Building a minibinder against FixK

How does a small helical protein hold on to a regulator, and which of its side chains matter most? The target is the nitrogen fixation regulation protein FixK, a bacterial transcription regulator; the sequence shown may be one domain of it.

Target sequence: MTIVNSSKSLLTAALRRHPWFDGVGDAALATLAERSRWLRFEAGDTLFSEGQAATSCLLVCEGSVQGLRYTADGGDKVFGHVGPGGWLSALTLFETSPRHLHSVRARTDGNGCLLQADAFRQLCLDDARFACRVMTHAANLVRHHTDQIDWLTSSSAEERLAEYVLRAGKPQADQPLALPLSHSQIAVKLGMRAETLSRIFSKWRREGIIASRRGTLYVLRLAPLEQLASGC

The binder is a minibinder of 85 residues.

Starting binder sequence: NHRRILKIIERIVESLEKEIDEAADTGDSSPLRKLMMKMLKLLAALKKLLTYLIIFNGDGDDVTVFDFDDTVDDDDRRRRRRRRR

In silico complex, binder last:
Amino acid sequence: MTIVNSSKSLLTAALRRHPWFDGVGDAALATLAERSRWLRFEAGDTLFSEGQAATSCLLVCEGSVQGLRYTADGGDKVFGHVGPGGWLSALTLFETSPRHLHSVRARTDGNGCLLQADAFRQLCLDDARFACRVMTHAANLVRHHTDQIDWLTSSSAEERLAEYVLRAGKPQADQPLALPLSHSQIAVKLGMRAETLSRIFSKWRREGIIASRRGTLYVLRLAPLEQLASGC
Amino acid sequence: NHRRILKIIERIVESLEKEIDEAADTGDSSPLRKLMMKMLKLLAALKKLLTYLIIFNGDGDDVTVFDFDDTVDDDDRRRRRRRRR
Repeated sequence: MTIVNSSKSLLTAALRRHPWFDGVGDAALATLAERSRWLRFEAGDTLFSEGQAATSCLLVCEGSVQGLRYTADGGDKVFGHVGPGGWLSALTLFETSPRHLHSVRARTDGNGCLLQADAFRQLCLDDARFACRVMTHAANLVRHHTDQIDWLTSSSAEERLAEYVLRAGKPQADQPLALPLSHSQIAVKLGMRAETLSRIFSKWRREGIIASRRGTLYVLRLAPLEQLASGC
Repeated sequence: NHRRILKIIERIVESLEKEIDEAADTGDSSPLRKLMMKMLKLLAALKKLLTYLIIFNGDGDDVTVFDFDDTVDDDDRRRRRRRRR
């Protein structure tokens, strides 16, 4: 990870491309940019650490970053990815004694705007339209988390896995199933143990729903997955 | 019961979205501070509940929900997803 003192014009141009800053005056944007830094990162860089005081938020401009938790055995659990136009810790800055909720690590090389917390909060206080956009983002996250809770409390692990395979894998006849996450990452994302995921895949293989050929998965029958994903 | 609680939360979000739209139309940000604090409290409670549910369903694994902006996730369907009615 490298913090780069980029020109204000480069940083300002990056912020101008993001819809949250539509209509923000040049002076206000320059003030934010003066207190902010251009961040360049390489794959594997740690950008934020879980539990550390949140003194900035990140707008990803190029590349992708991943949220994760390190485990006691020296491994990690990756929960998700954030790419261009996405935010890390923007809402966290408004909490009392804000701290980063998860570690953030660069998944690819990239760059972004590292916005200083006081300057970001001050823009919300000074510009109603900007504040409304930040609040709209917050409302969307509440809705997303509510849907996620509903999903976890209303569906079995098997139903959640079927939905994930259909949505993320987009399975097609005679094509390898290409999932964007490892099986252990999928298990974490879907709220199950890795062993449970393995047992479900073994069940589906026995039932002729999927097959493993040369270490690659194929979906043989879509209908059972569709029935599971439709849940009643 | 979870379904009733989730419906109450949906109504709260709809009310907050309406208040956000009204504030945007007037250009007055003074009511937004209270709305922001309400929303942050709700979001914190949801994160805590979600963490508990994942730990409970994960059979003791250290599973935590990453709080991230899903605008980076190309799947907009997450925001409108409905599994049941």

How does this binder sit? Its first two helices lie against helical residues of the target between A128 and T153. From helix 1, the binder's L6 rests on the target's T146, I149 and D150, I20 reaches C132 and M135, and E17 forms a salt bridge with R143. From helix 2, M39 nestles against M135, A138 and A139, L46 covers V142, H145 and I149, and L40 touches F94. Further along, the binder's F66 meets the target's F79, and D69 leans on W87 and H137. So the interface is largely greasy, with charge at its edge. Keep in mind that the structures and the changes in binding are all computed; none was measured. At each step, mutations are made on the best design so far, the baseline.

Predict the outcome of M37Q/M39Q/T51I on complex formation with the target.

Result: Complex formation is predicted to be disfavoured, so the baseline stays. All three positions are on helix 2. In the baseline, M39 packs against the target's M135, A138 and A139, while M37 and T51 have no lasting contact. The model finds no reliable placement for the mutant, so there are no new contacts to read. Perhaps a polar glutamine at 39 suits that greasy patch poorly, but the three mutations are not separated.

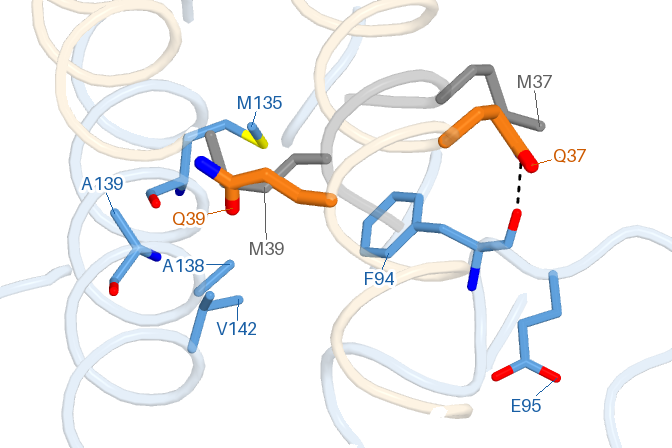
M37Q and M39Q, with the old side chains gray, the new ones orange and the target's F94, E95, M135, A138, A139 and V142 blue. Here and below, any dashes link polar atoms that lie close in one sampled model; a bond that most other predictions lack is treated as absent in the text.

Good or bad for binding: M36K/R83M?

Result: Bad, by prediction, and neither mutation is kept. On helix 2, M36 lies against the target's M135; in the C-terminal tail, R83 only grazes D150 and S154. Again the mutant has no dependable modelled position. A likely reason is that lysine brings a charge to a place where methionine met another methionine, though R83M may contribute.

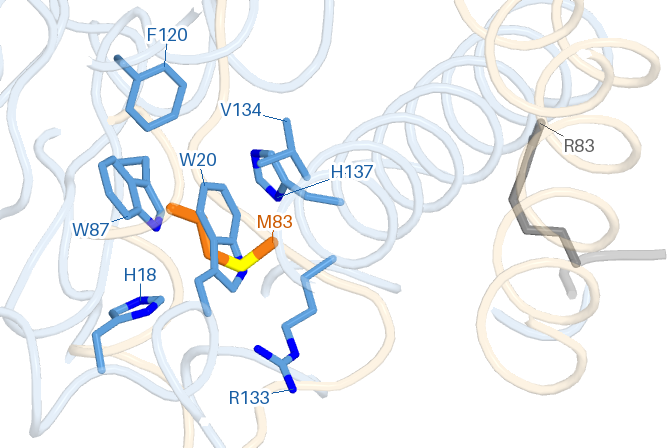
R83M laid onto the earlier design's pose, near the target's W87, R133, V134 and H137.

Tighter or looser binding after I20M/R83A?

Result: Neither, really; predicted binding is about the same, and the baseline is unchanged. In helix 1, M20 keeps the target's M135 but gives up C132. A83 loses the faint touches of R83. As the pose shifts, the binder's S29 gains a hydrogen bond to the backbone of L125 and L32 reaches A128, while L46 lets go of H145. One greasy side chain replaces another at 20, which may be why little changes.

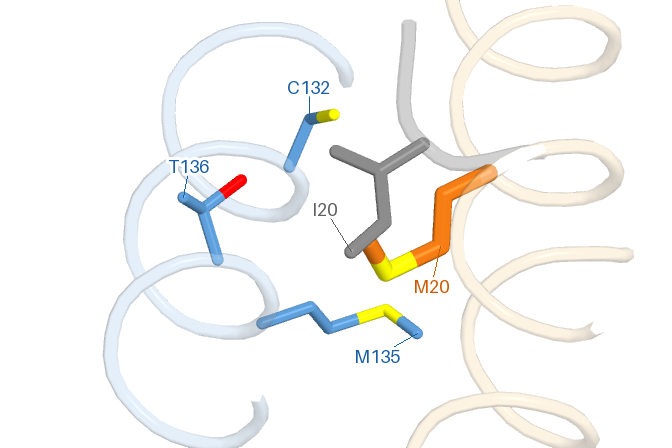
I20M beside the target's C132, M135 and T136.

Should L40Y/T51I be considered a gain-of-binding variant?

Result: Yes, it is predicted to gain binding, and by a large margin. Both mutations go into the baseline. On helix 2, L40 touched only F94; Y40 now packs against the target's L91, T92 and E95. T51 had no steady partner, whereas I51 meets R69, F79 and H102. The pose shifts too, bringing the binder's M36 to C124 and M37 to F94. The larger aromatic ring and the greasier isoleucine plausibly both help, but this step cannot divide the credit.

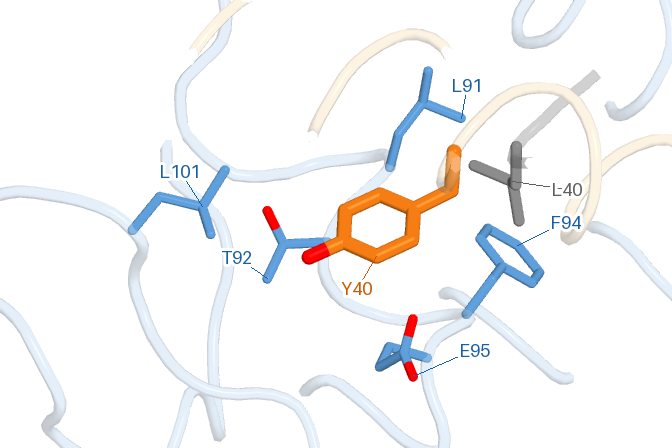
L40Y among the target's L91, T92, F94, E95 and L101.

Give a verdict on A24D/R83M: tighter, looser, or same binding?

Result: Looser, according to the prediction, and the baseline stands. Near the end of helix 1, A24 packs on the target's C132, and D24 still does. M83 in the tail only brushes S230. The losses lie elsewhere: M37 leaves F94, K47 leaves H145 and L53 leaves L152. A charge in place of a small apolar side chain may be unwelcome at 24, but R83M came along with it.

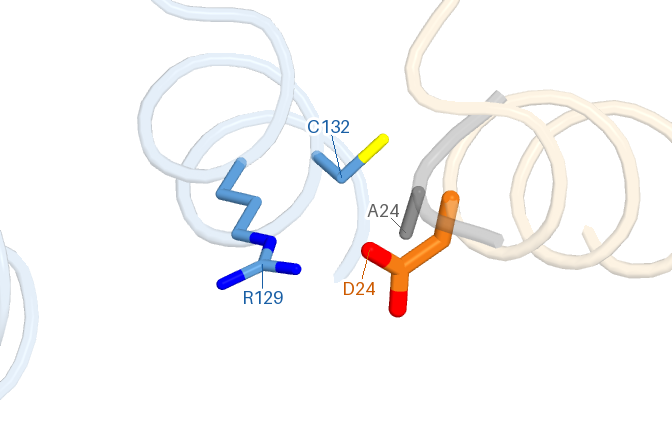
A24D next to the target's R129 and C132.

Could L6D/R84L cost the binder some of its grip on the target?

Result: Yes, the grip is predicted to loosen, and greatly; neither mutation is carried forward. L6, early in helix 1, packs on the target's T146 and D150. D6 touches nothing steadily, and residue 84 has no steady contact before or after. The binder's E10 also loses its salt bridge with R143, and A24 leaves C132. New contacts, including a hydrogen bond from Y40 to E95, do not make up for this. Putting a negative charge near the target's D150 is a plausible cause.

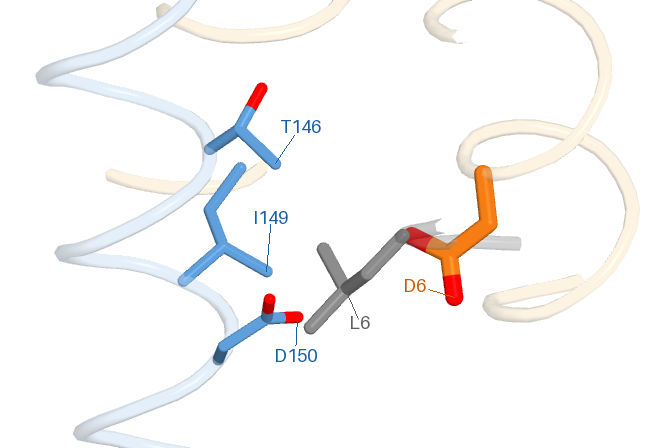
L6D facing the target's T146, I149 and D150.

Predict the outcome of D70H/D74R on complex formation with the target.

Result: Predicted to leave complex formation about as it was, so the baseline is kept. Both residues are in the loop after helix 3. D70 gives up a backbone hydrogen bond to the target's H137, and D69 next door loses its contacts with W87. In exchange, M36 reaches V134 and R84 reaches C232. The tail contacts may simply contribute little to the predicted binding.

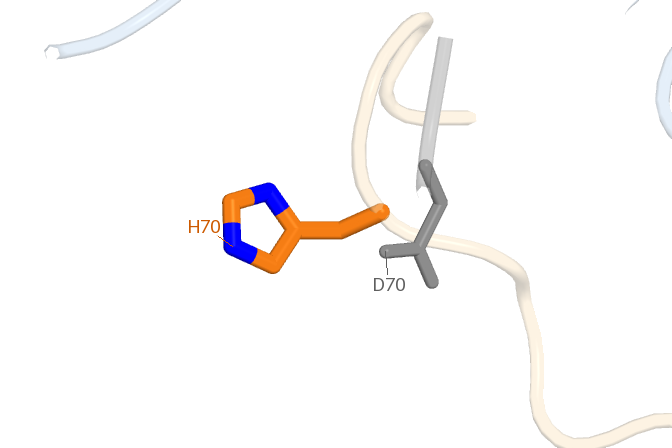
D70H, with the old binder laid onto the new pose and no target residue near enough to draw.

Good or bad for binding: I9K/M39N?

Result: Bad, and the predicted loss is large; the baseline remains. In helix 1, I9 lightly touches the target's V142 and T146, while M39 on helix 2 fills the patch of M135, A138 and A139. The mutant settles into no trustworthy pose. Two greasy side chains have become a charged one and a polar one, which probably weakens the apolar contact, though the share of each is unknown.

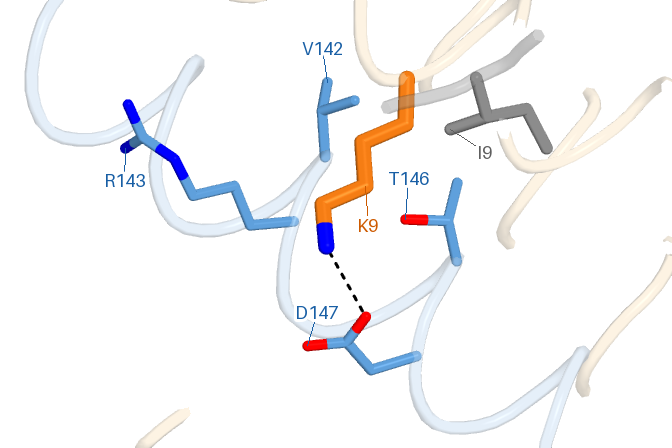
I9K near the target's V142, R143, T146 and D147.

Tighter or looser binding after Y40D/D74E?

Result: Looser, the model predicts, and the baseline keeps its tyrosine. D40 still packs on the target's T92 and F94, and its side chain hydrogen-bonds to the backbone of F94, but L91 and E95 are lost. The binder's M37 also leaves E95, and D69 loses W87. Residue 74 has no steady contact either way. Aspartate is smaller than tyrosine and shares its negative charge with the nearby E95, a reasonable explanation for the loss.

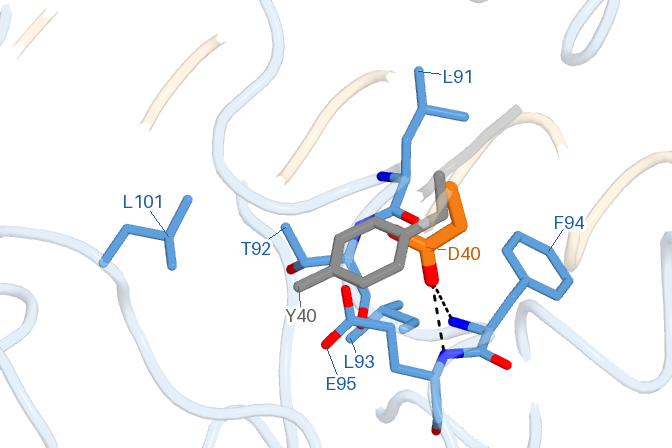
Y40D among the target's L91, T92, L93, F94, E95 and L101.

Should L32Y/D74E be considered a gain-of-binding variant?

Result: No, it is predicted to lose binding, by a wide margin, and is dropped. Yet Y32, on helix 2, touches more of the target than L32 did: A128, A131, C132 and M135 instead of A128 alone. Y40 even gains a hydrogen bond to E95. Against that, I20 leaves C132 and D69 loses its backbone bond with W87. The contact list does not account for so large a drop; the ring may be too bulky here.

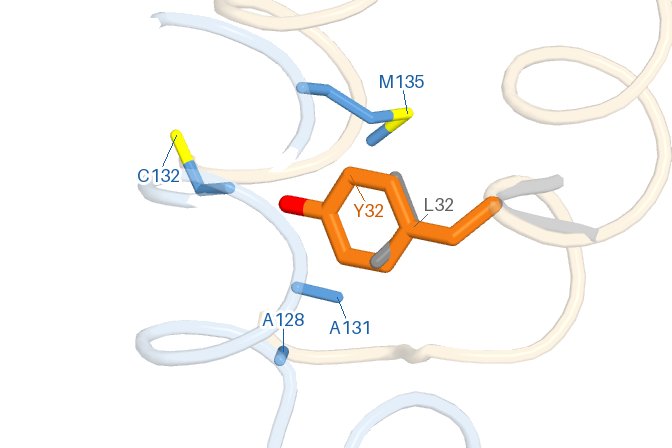
L32Y against the target's A128, A131, C132 and M135.

Give a verdict on L46V/D74I: tighter, looser, or same binding?

Result: Tighter, by prediction, and both mutations join the baseline. On helix 2, L46 packed on the target's V142, H145 and I149; the smaller V46 packs on H145 and T146. I74 just grazes H144. The pose moves: I9 packs on T146, M36 reaches V134, and K47 hydrogen-bonds to H102, while L53 leaves L152 and D69 leaves W87. Perhaps the trimmer valine allows a better overall fit, but D74I could also matter.

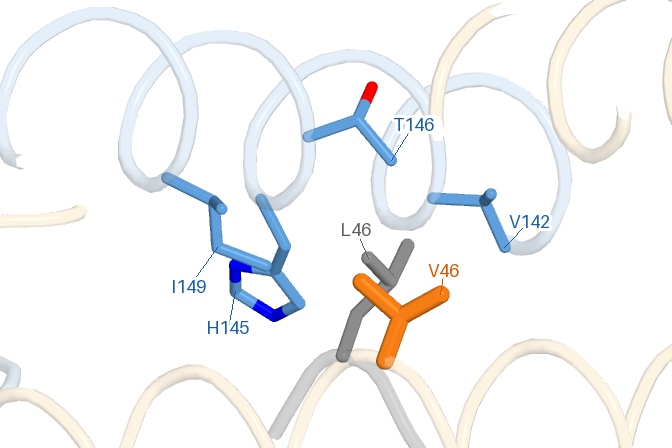
L46V with the target's V142, H145, T146 and I149.

Could E14D/M39Q/A44K cost the binder some of its grip on the target?

Result: Yes, the grip is predicted to loosen severely, and the baseline is untouched. This happens despite two new salt bridges, from D14 to the target's R143 and from K44 to E95. Q39 hydrogen-bonds to the backbone of M135 but keeps only A138 of its former packing. M36 also leaves V134, and R33 leaves L125. Lost greasy contact may outweigh the added charge pairs, although the three mutations are not tested apart.

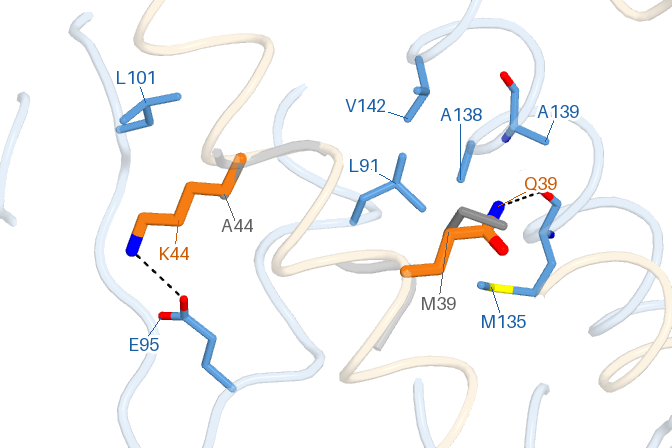
M39Q and A44K, with the target's L91, E95, L101, M135, A138, A139 and V142.

Predict the outcome of S29K/M37Q/M39Q on complex formation with the target.

Result: Complex formation is predicted to be strongly disfavoured, and nothing is carried forward. At the start of helix 2, S29 hydrogen-bonds to the backbone of L125; K29 does the same with D126 and packs on it. Q37 barely meets F94 and loses E95. Q39 bonds to the backbone of M135 but leaves A138 and A139. The binder's M36 also parts from A131, and V46 from T146. Two polar glutamines in greasy surroundings are a likely burden.

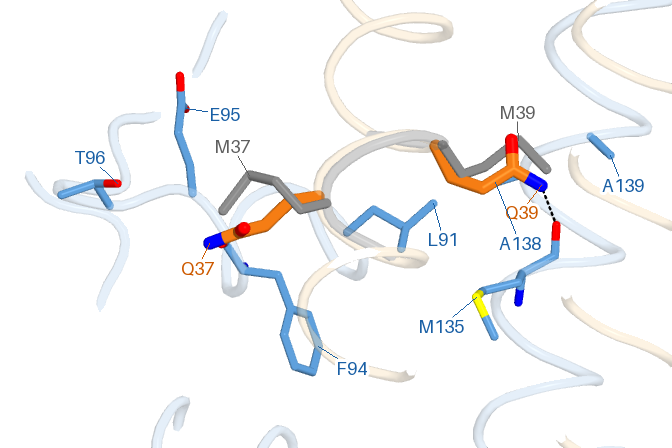
M37Q and M39Q by the target's L91, F94, E95, T96, M135, A138 and A139.

Good or bad for binding: L32I/N57G/G60Y?

Result: Good, the prediction says, and all three enter the baseline. I32 packs on the target's L125, A128 and A131, where L32 had only A128. In the loop after helix 2, G57 touches nothing, as N57 did, but Y60 packs on L152 and hydrogen-bonds to its backbone, where G60 scarcely met R193. I20 also gains A131, and D67 loses H81. Tyrosine offers a ring and a polar group that glycine lacks, a likely help, but the credit is shared.

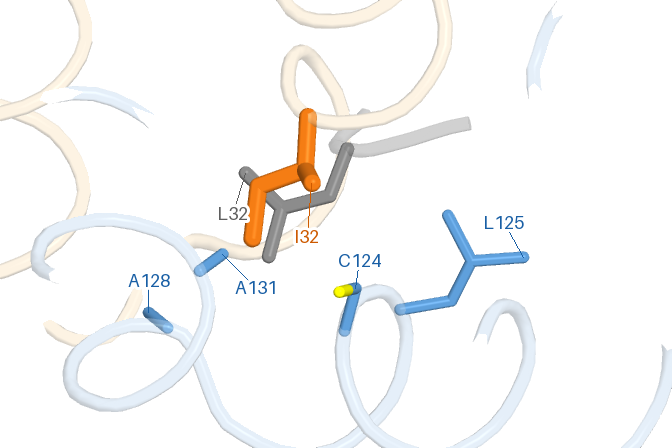
L32I beside the target's C124, L125, A128 and A131.

Tighter or looser binding after E10D/M39Q?

Result: Looser, with a large predicted loss, so the baseline holds. In helix 1, E10 forms a salt bridge with the target's R143; the shorter D10 loses it and merely brushes T146. Q39 keeps A138 and A139, adds L91 and bonds to the backbone of M135. Elsewhere, I20 and M36 both leave A131. The lost charge pair is a plausible cause, but M39Q may share the blame.

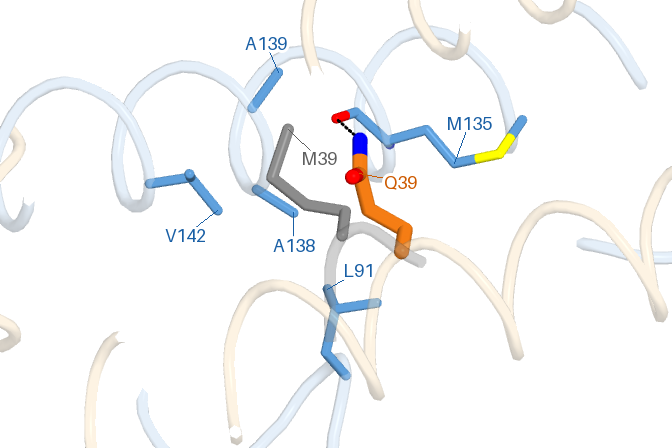
M39Q near the target's L91, M135, A138, A139 and V142.

Which design, then, is the overall best? It is the starting binder with L40Y/T51I, L46V/D74I and L32I/N57G/G60Y, and it is predicted to bind far better than the start.

Final binder sequence: NHRRILKIIERIVESLEKEIDEAADTGDSSPIRKLMMKMYKLLAAVKKLLIYLIIFGGDYDDVTVFDFDDTVDIDDRRRRRRRRR

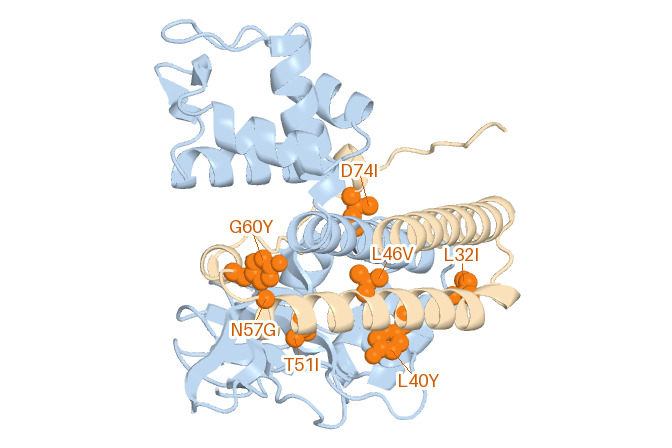
The whole final complex, target pale blue and binder pale orange, with the side chains that differ from the start as orange spheres.

What does this target want from a binder? The predictions favor a greasy core flanked by a few well-placed polar contacts. On helix 1, position 6 wants an apolar side chain against T146 and D150, and position 20 accepts isoleucine or methionine. Position 10 appears to want glutamate, long enough to pair with R143. On helix 2, methionine at 39 suits M135, A138 and A139; every design with glutamine or asparagine there fares worse, though always alongside other mutations. Position 36 likewise favors methionine over lysine.

Position 40 favors tyrosine, beside L91, T92 and E95, over aspartate. Position 32 sits by small side chains and seems to prefer isoleucine to tyrosine. Valine at 46, isoleucine at 51 and tyrosine at 60 all appear in improved designs, but none is proven alone. What should be avoided? Chiefly, charge or polarity in the greasy core, and the hope that a new salt bridge or hydrogen bond will pay for lost packing. The tail after helix 3 seems more forgiving, and is a poor place to look for large gains.